Swaps in a nanobody against a DUF1905 domain-containing protein

A tryptophan flanked by two glycines sat in a loop of the target, a DUF1905 domain-containing protein, near strands bearing more aromatic side chains. The starting nanobody covered both loop and strands.

Target sequence: MELAFTGQVIEWRGPSPYYFVPVPEEESADIREVASLATYGWGVIPVDARIGAIEFTTSLFPKDGHYLLPLKAAVRKPQGLSAGDEVAIELTVRL

Starting nanobody: QVQLVESGGGSVQAGGSLRLSCAASGQLSGVIMLGWFRQAPGKEREGVAALFWGIPNHYYADSVKGRFTVSLDNAKNTVYLQMNSLKPEDTALYYCAAMVWKDGRPGGTDYEYYWGQGTQVTVSA

Modelled complex:
Amino acid sequence: MELAFTGQVIEWRGPSPYYFVPVPEEESADIREVASLATYGWGVIPVDARIGAIEFTTSLFPKDGHYLLPLKAAVRKPQGLSAGDEVAIELTVRL
Amino acid sequence: QVQLVESGGGSVQAGGSLRLSCAASGQLSGVIMLGWFRQAPGKEREGVAALFWGIPNHYYADSVKGRFTVSLDNAKNTVYLQMNSLKPEDTALYYCAAMVWKDGRPGGTDYEYYWGQGTQVTVSA
């Protein structure tokens, strides 16, 4: 399953700060339909993602019927992404 | 790097309640989620309930929604599983787990689970 969307970078304050992009409602609904086949626990979904020229492997985290795409430092910093920035994302859910 | 110690397992009759505890210690700065898996005899391990560290967000498997509650005591770094209205099919070895950035820092490259030793829950008819 391949998806493309734009989202806004958010900051999550755990023991240390994390950054995520929320997956929009329409795309989250598509992911929910395949979640049972794709998850490896707690509703966490393995994905391949691309932002501009940067390709990376990560996982989606479920939140209130939606999903969060984490922006690891190795992805975020080279692109200068900060909380509040809009970013275009291409996502592949591995089935 | 992350140590997890479960307690609170035991035997109970159907309809009863149990509360599991899991004390987390070690390098906790990279923890994203804390929670519980279970494995019944002859079945695959399944995710039961979890919470995001630092955000009020929870995951529950459909089979336990409305009956189980996961919570965190930040002062004690202890995650709890309150299990109510227990059924015989809830019988399993319950594992505490932490999902962590592999290098222990937020924004690391990969994630991995750290596991406790497990605590047995047995629900009799």
């Amino acid at each position: 399953m391949e998806l493309a969307f734009t989202g806004q970078v958010i900051e999550w304050r755990g023991p240390s700060p994390y950054y995520f992009v929320p997956v929009p409602e329409e795309e989250s609904a598509d992911i929910r339909e395949v979640a049972s086949l794709a998850t490896y626990g707690w509703g966490v979904i393995p994905v391949d993602a691309r932002i501009g020229a940067i390709e990376f492997t990560t996982s989606l985290f479920p939140k209130d019927g939606h999903y969060l795409l984490p922006l690891k430092a190795a992805v975020r910093k080279p692109q200068g992404l900060s909380a509040g920035d809009e970013v275009a994302i291409e996502l592949t859910v591995r089935l | 790097q992350v140590q997890l110690v479960e307690s609170g397992g035991g035997s109970v009759q159907a309809g009863g309640s149990l509360r599991l505890s899991c004390a987390a210690s070690g390098q906790l700065s990279g923890v994203i989620m804390l929670g519980w898996f279970r494995q019944a005899p002859g079945k695959e391990r399944e995710g039961v309930a979890a919470l995001f560290w630092g955000i009020p967000n929870h995951y529950y498997a459909d089979s336990v929604k409305g009956r189980f509650t996961v919570s965190l005591d930040n002062a004690k770094n202890t995650v709890y599983l309150q299990m109510n209205s227990l059924k015989p099919e809830d019988t399993a070895l319950y594992y505490c787990a932490a999902m962590v950035w592999k290098d222990g820092r937020p924004g690391g490259t990969d994630y991995e689970y750290y596991w406790g030793q497990g605590t047995q829950v047995t629900v009799s008819a």

Every binding outcome here came from a computed assessment of a predicted structure, and nothing was measured. Numbering ran sequentially along each chain, not by an antibody scheme. Each trial made swaps in the best nanobody so far, called the parent, and was compared with it.

Trial 1. I32V shortened a CDR1 side chain lying against target W12, Y18 and F61, while A97M enlarged a CDR3 residue touching target W42. Predicted binding was severely impaired. No reliable pose emerged. Methionine may have crowded W42, or valine reached its partners poorly; the pairing left this open.

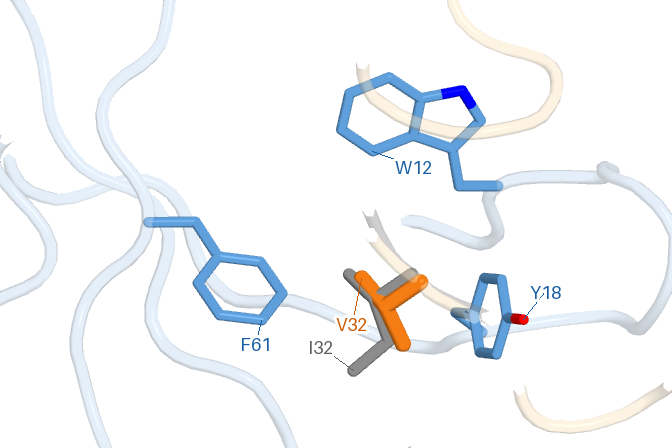
I32V with target W12, Y18 and F61, the old side chain in gray, the new in orange and the target's residues in blue. The close-ups each come from a single predicted structure, whose polar contacts are dashed; a bond that most other predictions lack is treated as absent in the text.

Trial 2. A97E alone replaced the alanine against target W42. The model expected binding to fall steeply. It could not place the nanobody with confidence, probably because a larger, charged side chain did not suit a snug spot beside the indole ring.

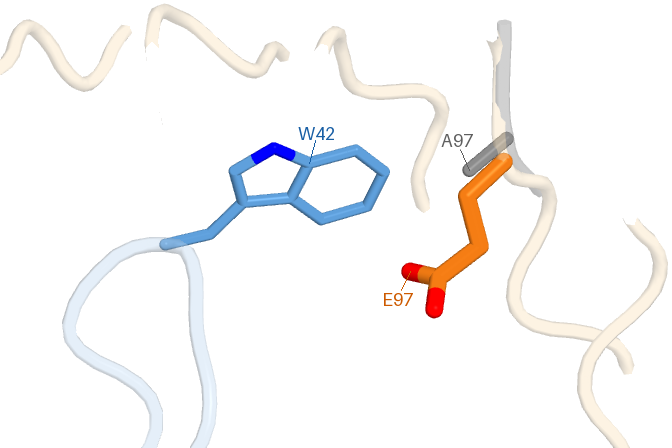
A97E beside target W42, with the variant superposed on the parent's pose.

Trial 3. In CDR3, M99Q replaced a methionine touching target W42, V44 and F61, and D110N neutralized an aspartate paired with target K72. The swaps seemed to leave predicted affinity lower. Q99 kept only F61, and N110 rested against target T57 and T58 without the salt bridge. Lost hydrophobic cover, lost charge or both could have been responsible.

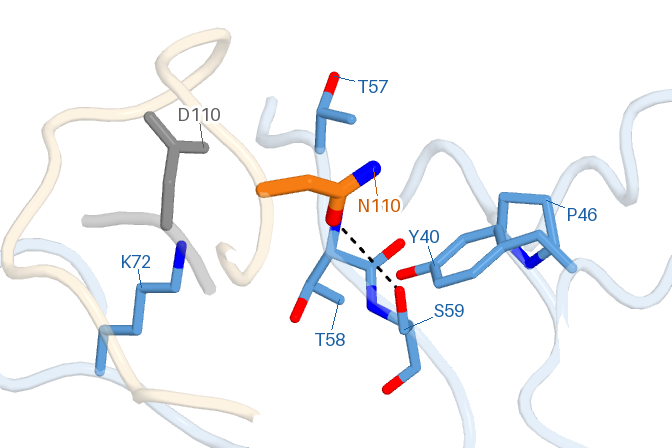
D110N with target Y40, P46, T57, T58, S59 and K72.

Trial 4. G54S added a side chain where CDR2 grazed target W12, R13 and G14. Modelled binding was preserved, and the parent stayed. Serine only brushed target G14 and P15, suggesting room for a small residue at this edge.

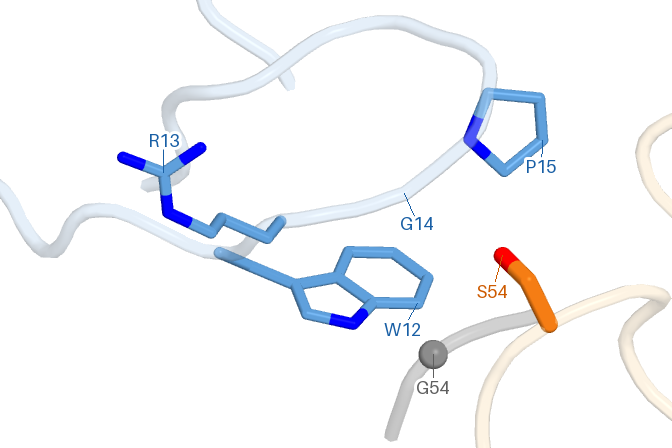
G54S with target W12, R13, G14 and P15.

Trial 5. S29G trimmed a CDR1 residue whose backbone hydrogen-bonded to target Y18. Binding was expected to hold, and the swap was not kept. Both that bond and the one from binder G30 to Y18 vanished, so neither appeared to matter much.

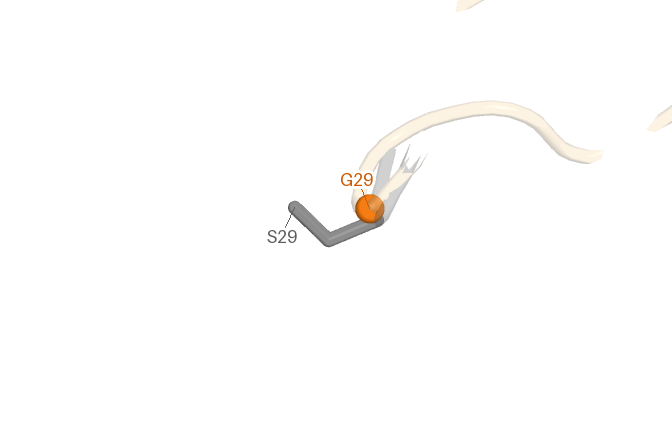
S29G, with the parent superposed on the new pose and no target residue near enough to draw.

Trial 6. W53L replaced a CDR2 tryptophan that leaned on target P15 and bonded through its backbone to target W12. Computed affinity stayed about where it was, and the parent was retained. Leucine made no lasting contact, which suggested that the large ring was dispensable.

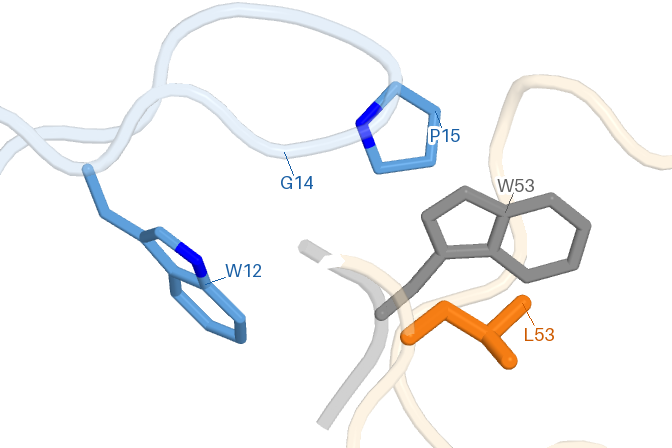
W53L with target W12, G14 and P15.

Trial 7. P106G replaced a CDR3 proline that had no consistent target partner. Predicted binding was preserved, with no change of parent. Glycine found no partner either, and the extra flexibility apparently cost little.

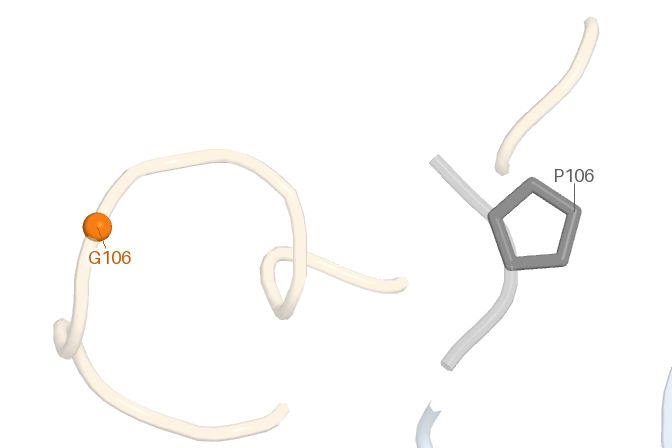
P106G, with the parent superposed on the new pose and no target residue within drawing range.

Trial 8. G35K put lysine where CDR1 grazed target W42, and F52V removed a CDR2 ring lying against target W12, F61 and P62. The model expected binding to fall sharply. It gave no dependable pose. A long, charged side chain near W42 and the missing aromatic contact were both plausible causes.

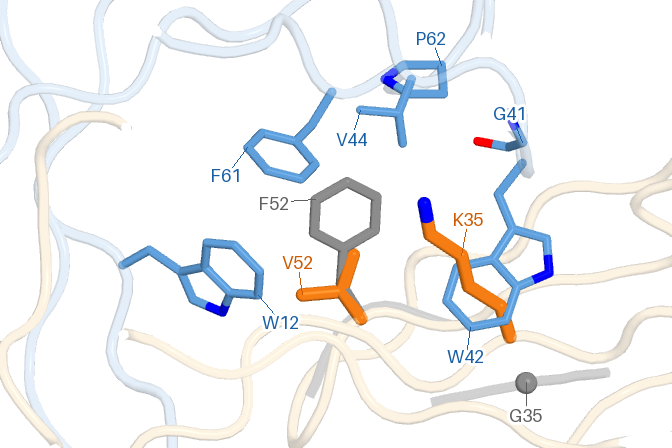
F52V and G35K superposed on the parent's pose, with target W12, G41, W42, V44, F61 and P62.

Trial 9. Y113F took the hydroxyl from a CDR3 tyrosine resting on target Y40 and W42. This seemed to leave predicted affinity unchanged, and tyrosine stayed. Phenylalanine kept both contacts, so the ring appeared sufficient in this parent.

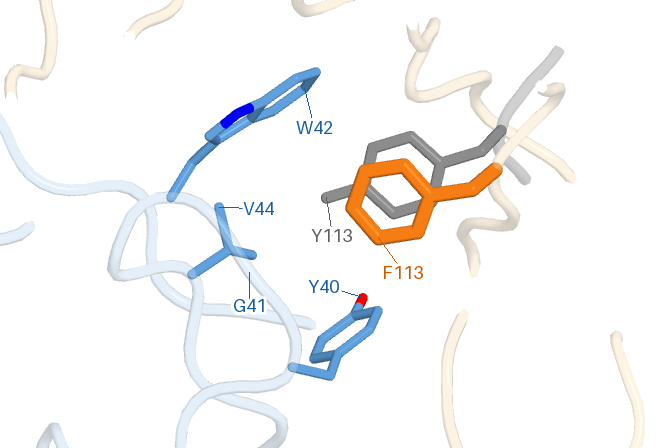
Y113F with target Y40, G41, W42 and V44.

Trial 10. Y113S removed that same ring from its place against target Y40 and W42. Modelled binding was impaired. Serine made no stable contact, and several contacts shifted elsewhere. Taken with trial 9, this pointed to the value of aromatic packing against the target loop.

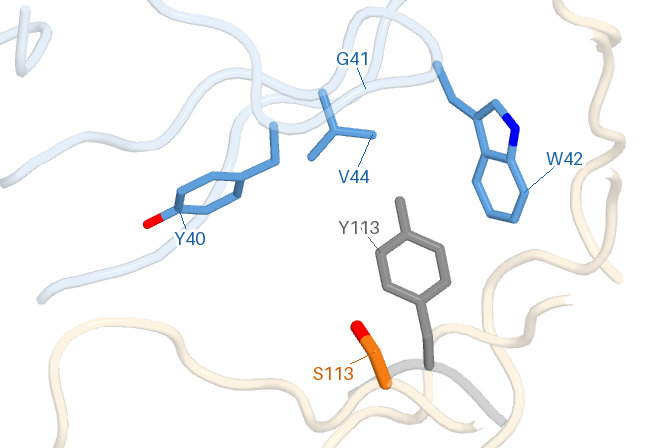
Y113S with target Y40, G41, W42 and V44.

Trial 11. L28R changed a CDR1 leucine that brushed target P15, and Y59D a CDR2 tyrosine lying on target W42 and G43. Binding was expected to drop heavily. No trustworthy pose was found. Trading a ring for a carboxylate beside W42 seemed the likelier cause, although the arginine was not tested separately.

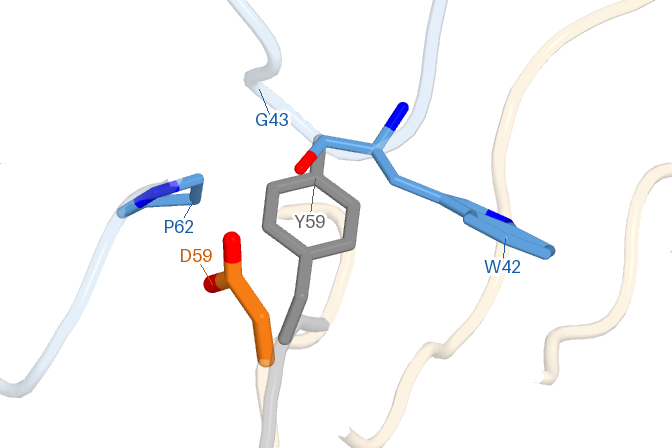
Y59D superposed on the parent's pose, with target W42, G43 and P62.

Trial 12. W101D replaced a CDR3 tryptophan touching target Y18, P70 and K72. The swap left predicted affinity higher, and the variant became the parent. D101 had no persistent contact in this model, but binder Y113 gained a hydrogen bond to the backbone of target G41. An acid may have suited the nearby K72, or losing bulk may have let CDR3 settle; the contacts did not decide it.

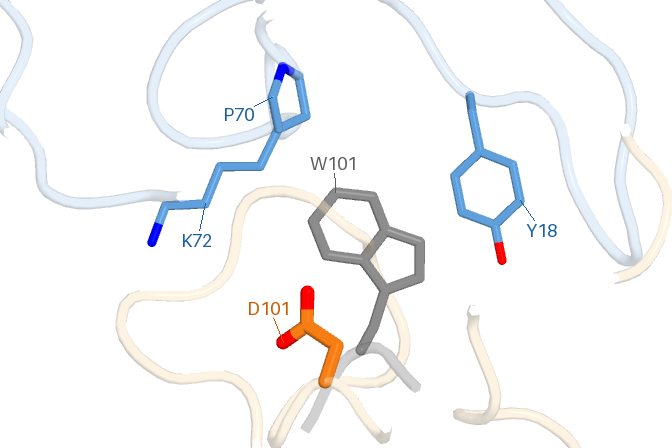
W101D with target Y18, P70 and K72.

Trial 13. In CDR3, D103N neutralized a residue with no regular target contact, and G108N replaced a glycine that grazed target T57. Predicted binding was improved, and both swaps were carried forward. The backbone of N108 hydrogen-bonded to target R94, and binder Y113 added a bond to the backbone of target Y40. CDR3 may have seated better, though neither swap could be credited alone.

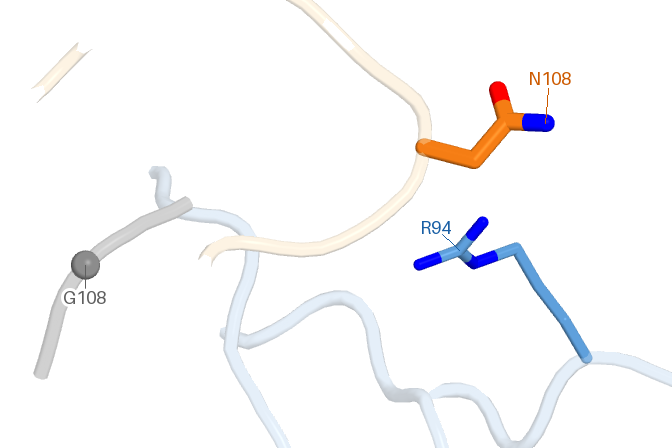
G108N with target R94, the parent superposed on the new pose.

Trial 14. G54R put arginine where CDR2 skimmed target G14 and P15, and T109D replaced a CDR3 threonine resting on target Y40. The model expected a large fall in binding. R54 lay against P15, while D109 left Y40 and only brushed target T57. Both hydrogen bonds gained in trial 13 disappeared. Aspartate may have unseated CDR3, but arginine could also have been too bulky where serine had fitted.

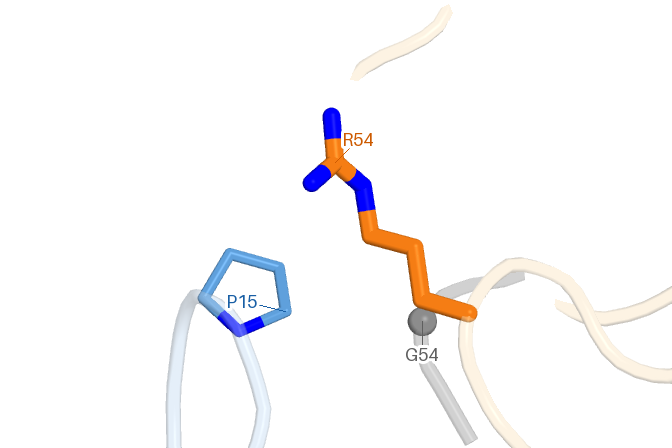
G54R with target P15.

Trial 15. N57S shortened a CDR2 residue that bonded to the backbone of target P62 and touched K63. Y113F removed a hydroxyl now bonded to the backbone of target Y40 and G41. Together they left computed affinity far lower. Both positions kept their packing but lost those hydrogen bonds. The hydroxyl, dispensable in trial 9, may have mattered once it had partners, though N57S could also have explained the loss.

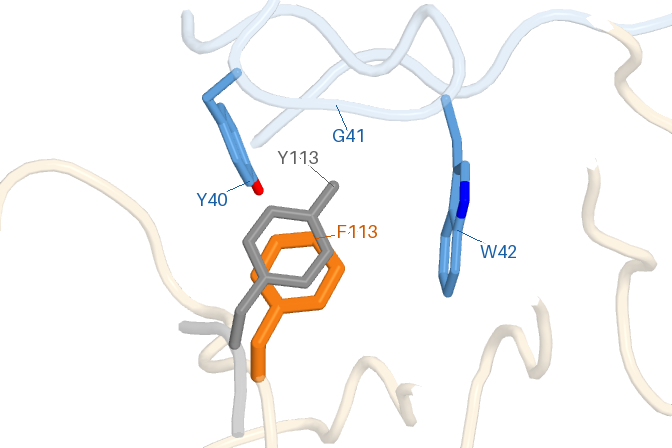
Y113F with target Y40, G41 and W42.

Trial 16. G107P put proline at a CDR3 position lacking any settled target contact. Modelled binding was impaired. P107 formed backbone hydrogen bonds with target T57, but binder N108, T109 and D110 lost, respectively, the bond to target R94, the packing on Y40 and the bond to T58. The stiffer backbone probably pulled its neighbours out of position.

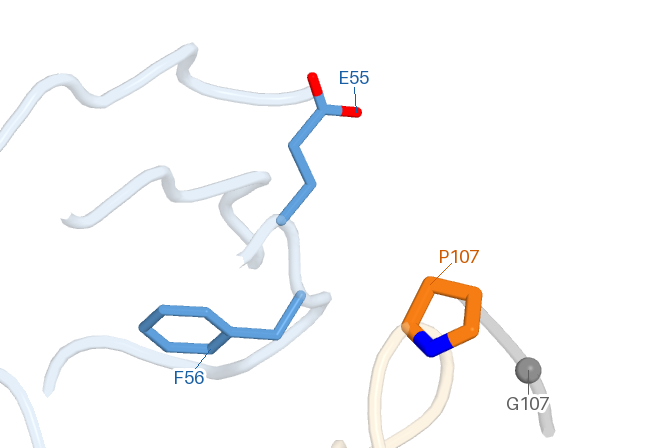
G107P with target E55 and F56, the parent superposed on the new pose.

The best design was the parent from trial 13, carrying W101D, D103N and G108N. Its predicted binding was far better than the starting nanobody's, with moderate confidence in the modelled interface. In this complex, binder D101 and D110 both formed salt bridges with target K72.

Final nanobody: QVQLVESGGGSVQAGGSLRLSCAASGQLSGVIMLGWFRQAPGKEREGVAALFWGIPNHYYADSVKGRFTVSLDNAKNTVYLQMNSLKPEDTALYYCAAMVDKNGRPGNTDYEYYWGQGTQVTVSA

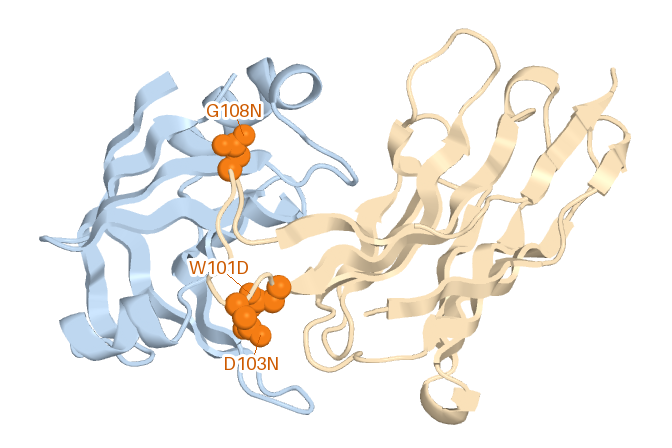
The whole final complex, with the target in pale blue, the binder in pale orange and the side chains changed by W101D, D103N and G108N as orange spheres.

The predictions favored a binder that surrounded target W42 with hydrophobic and aromatic side chains (M33, F37, A50, Y59, A97 and Y113) and covered target F61 with I32, M33, F52, M99 and Y111. Single swaps supported a ring at binder position 113 and alanine over glutamate at 97; the other positions rested on contacts or paired swaps. Around this core, the favored design offered acids at 101 and 110 to target K72, hydrogen bonds from N57 and Y113 to the target backbone, and a CDR3 path that brought N108 to target R94 and T109 to target Y40. Binder positions 29, 53, 54 and 106 tolerated the single swaps tried. The predictions argued against adding charge or crowding beside W42, stripping side chains from the hydrophobic core, giving up the hydrogen bonds of N57 and Y113 together, and placing proline at 107.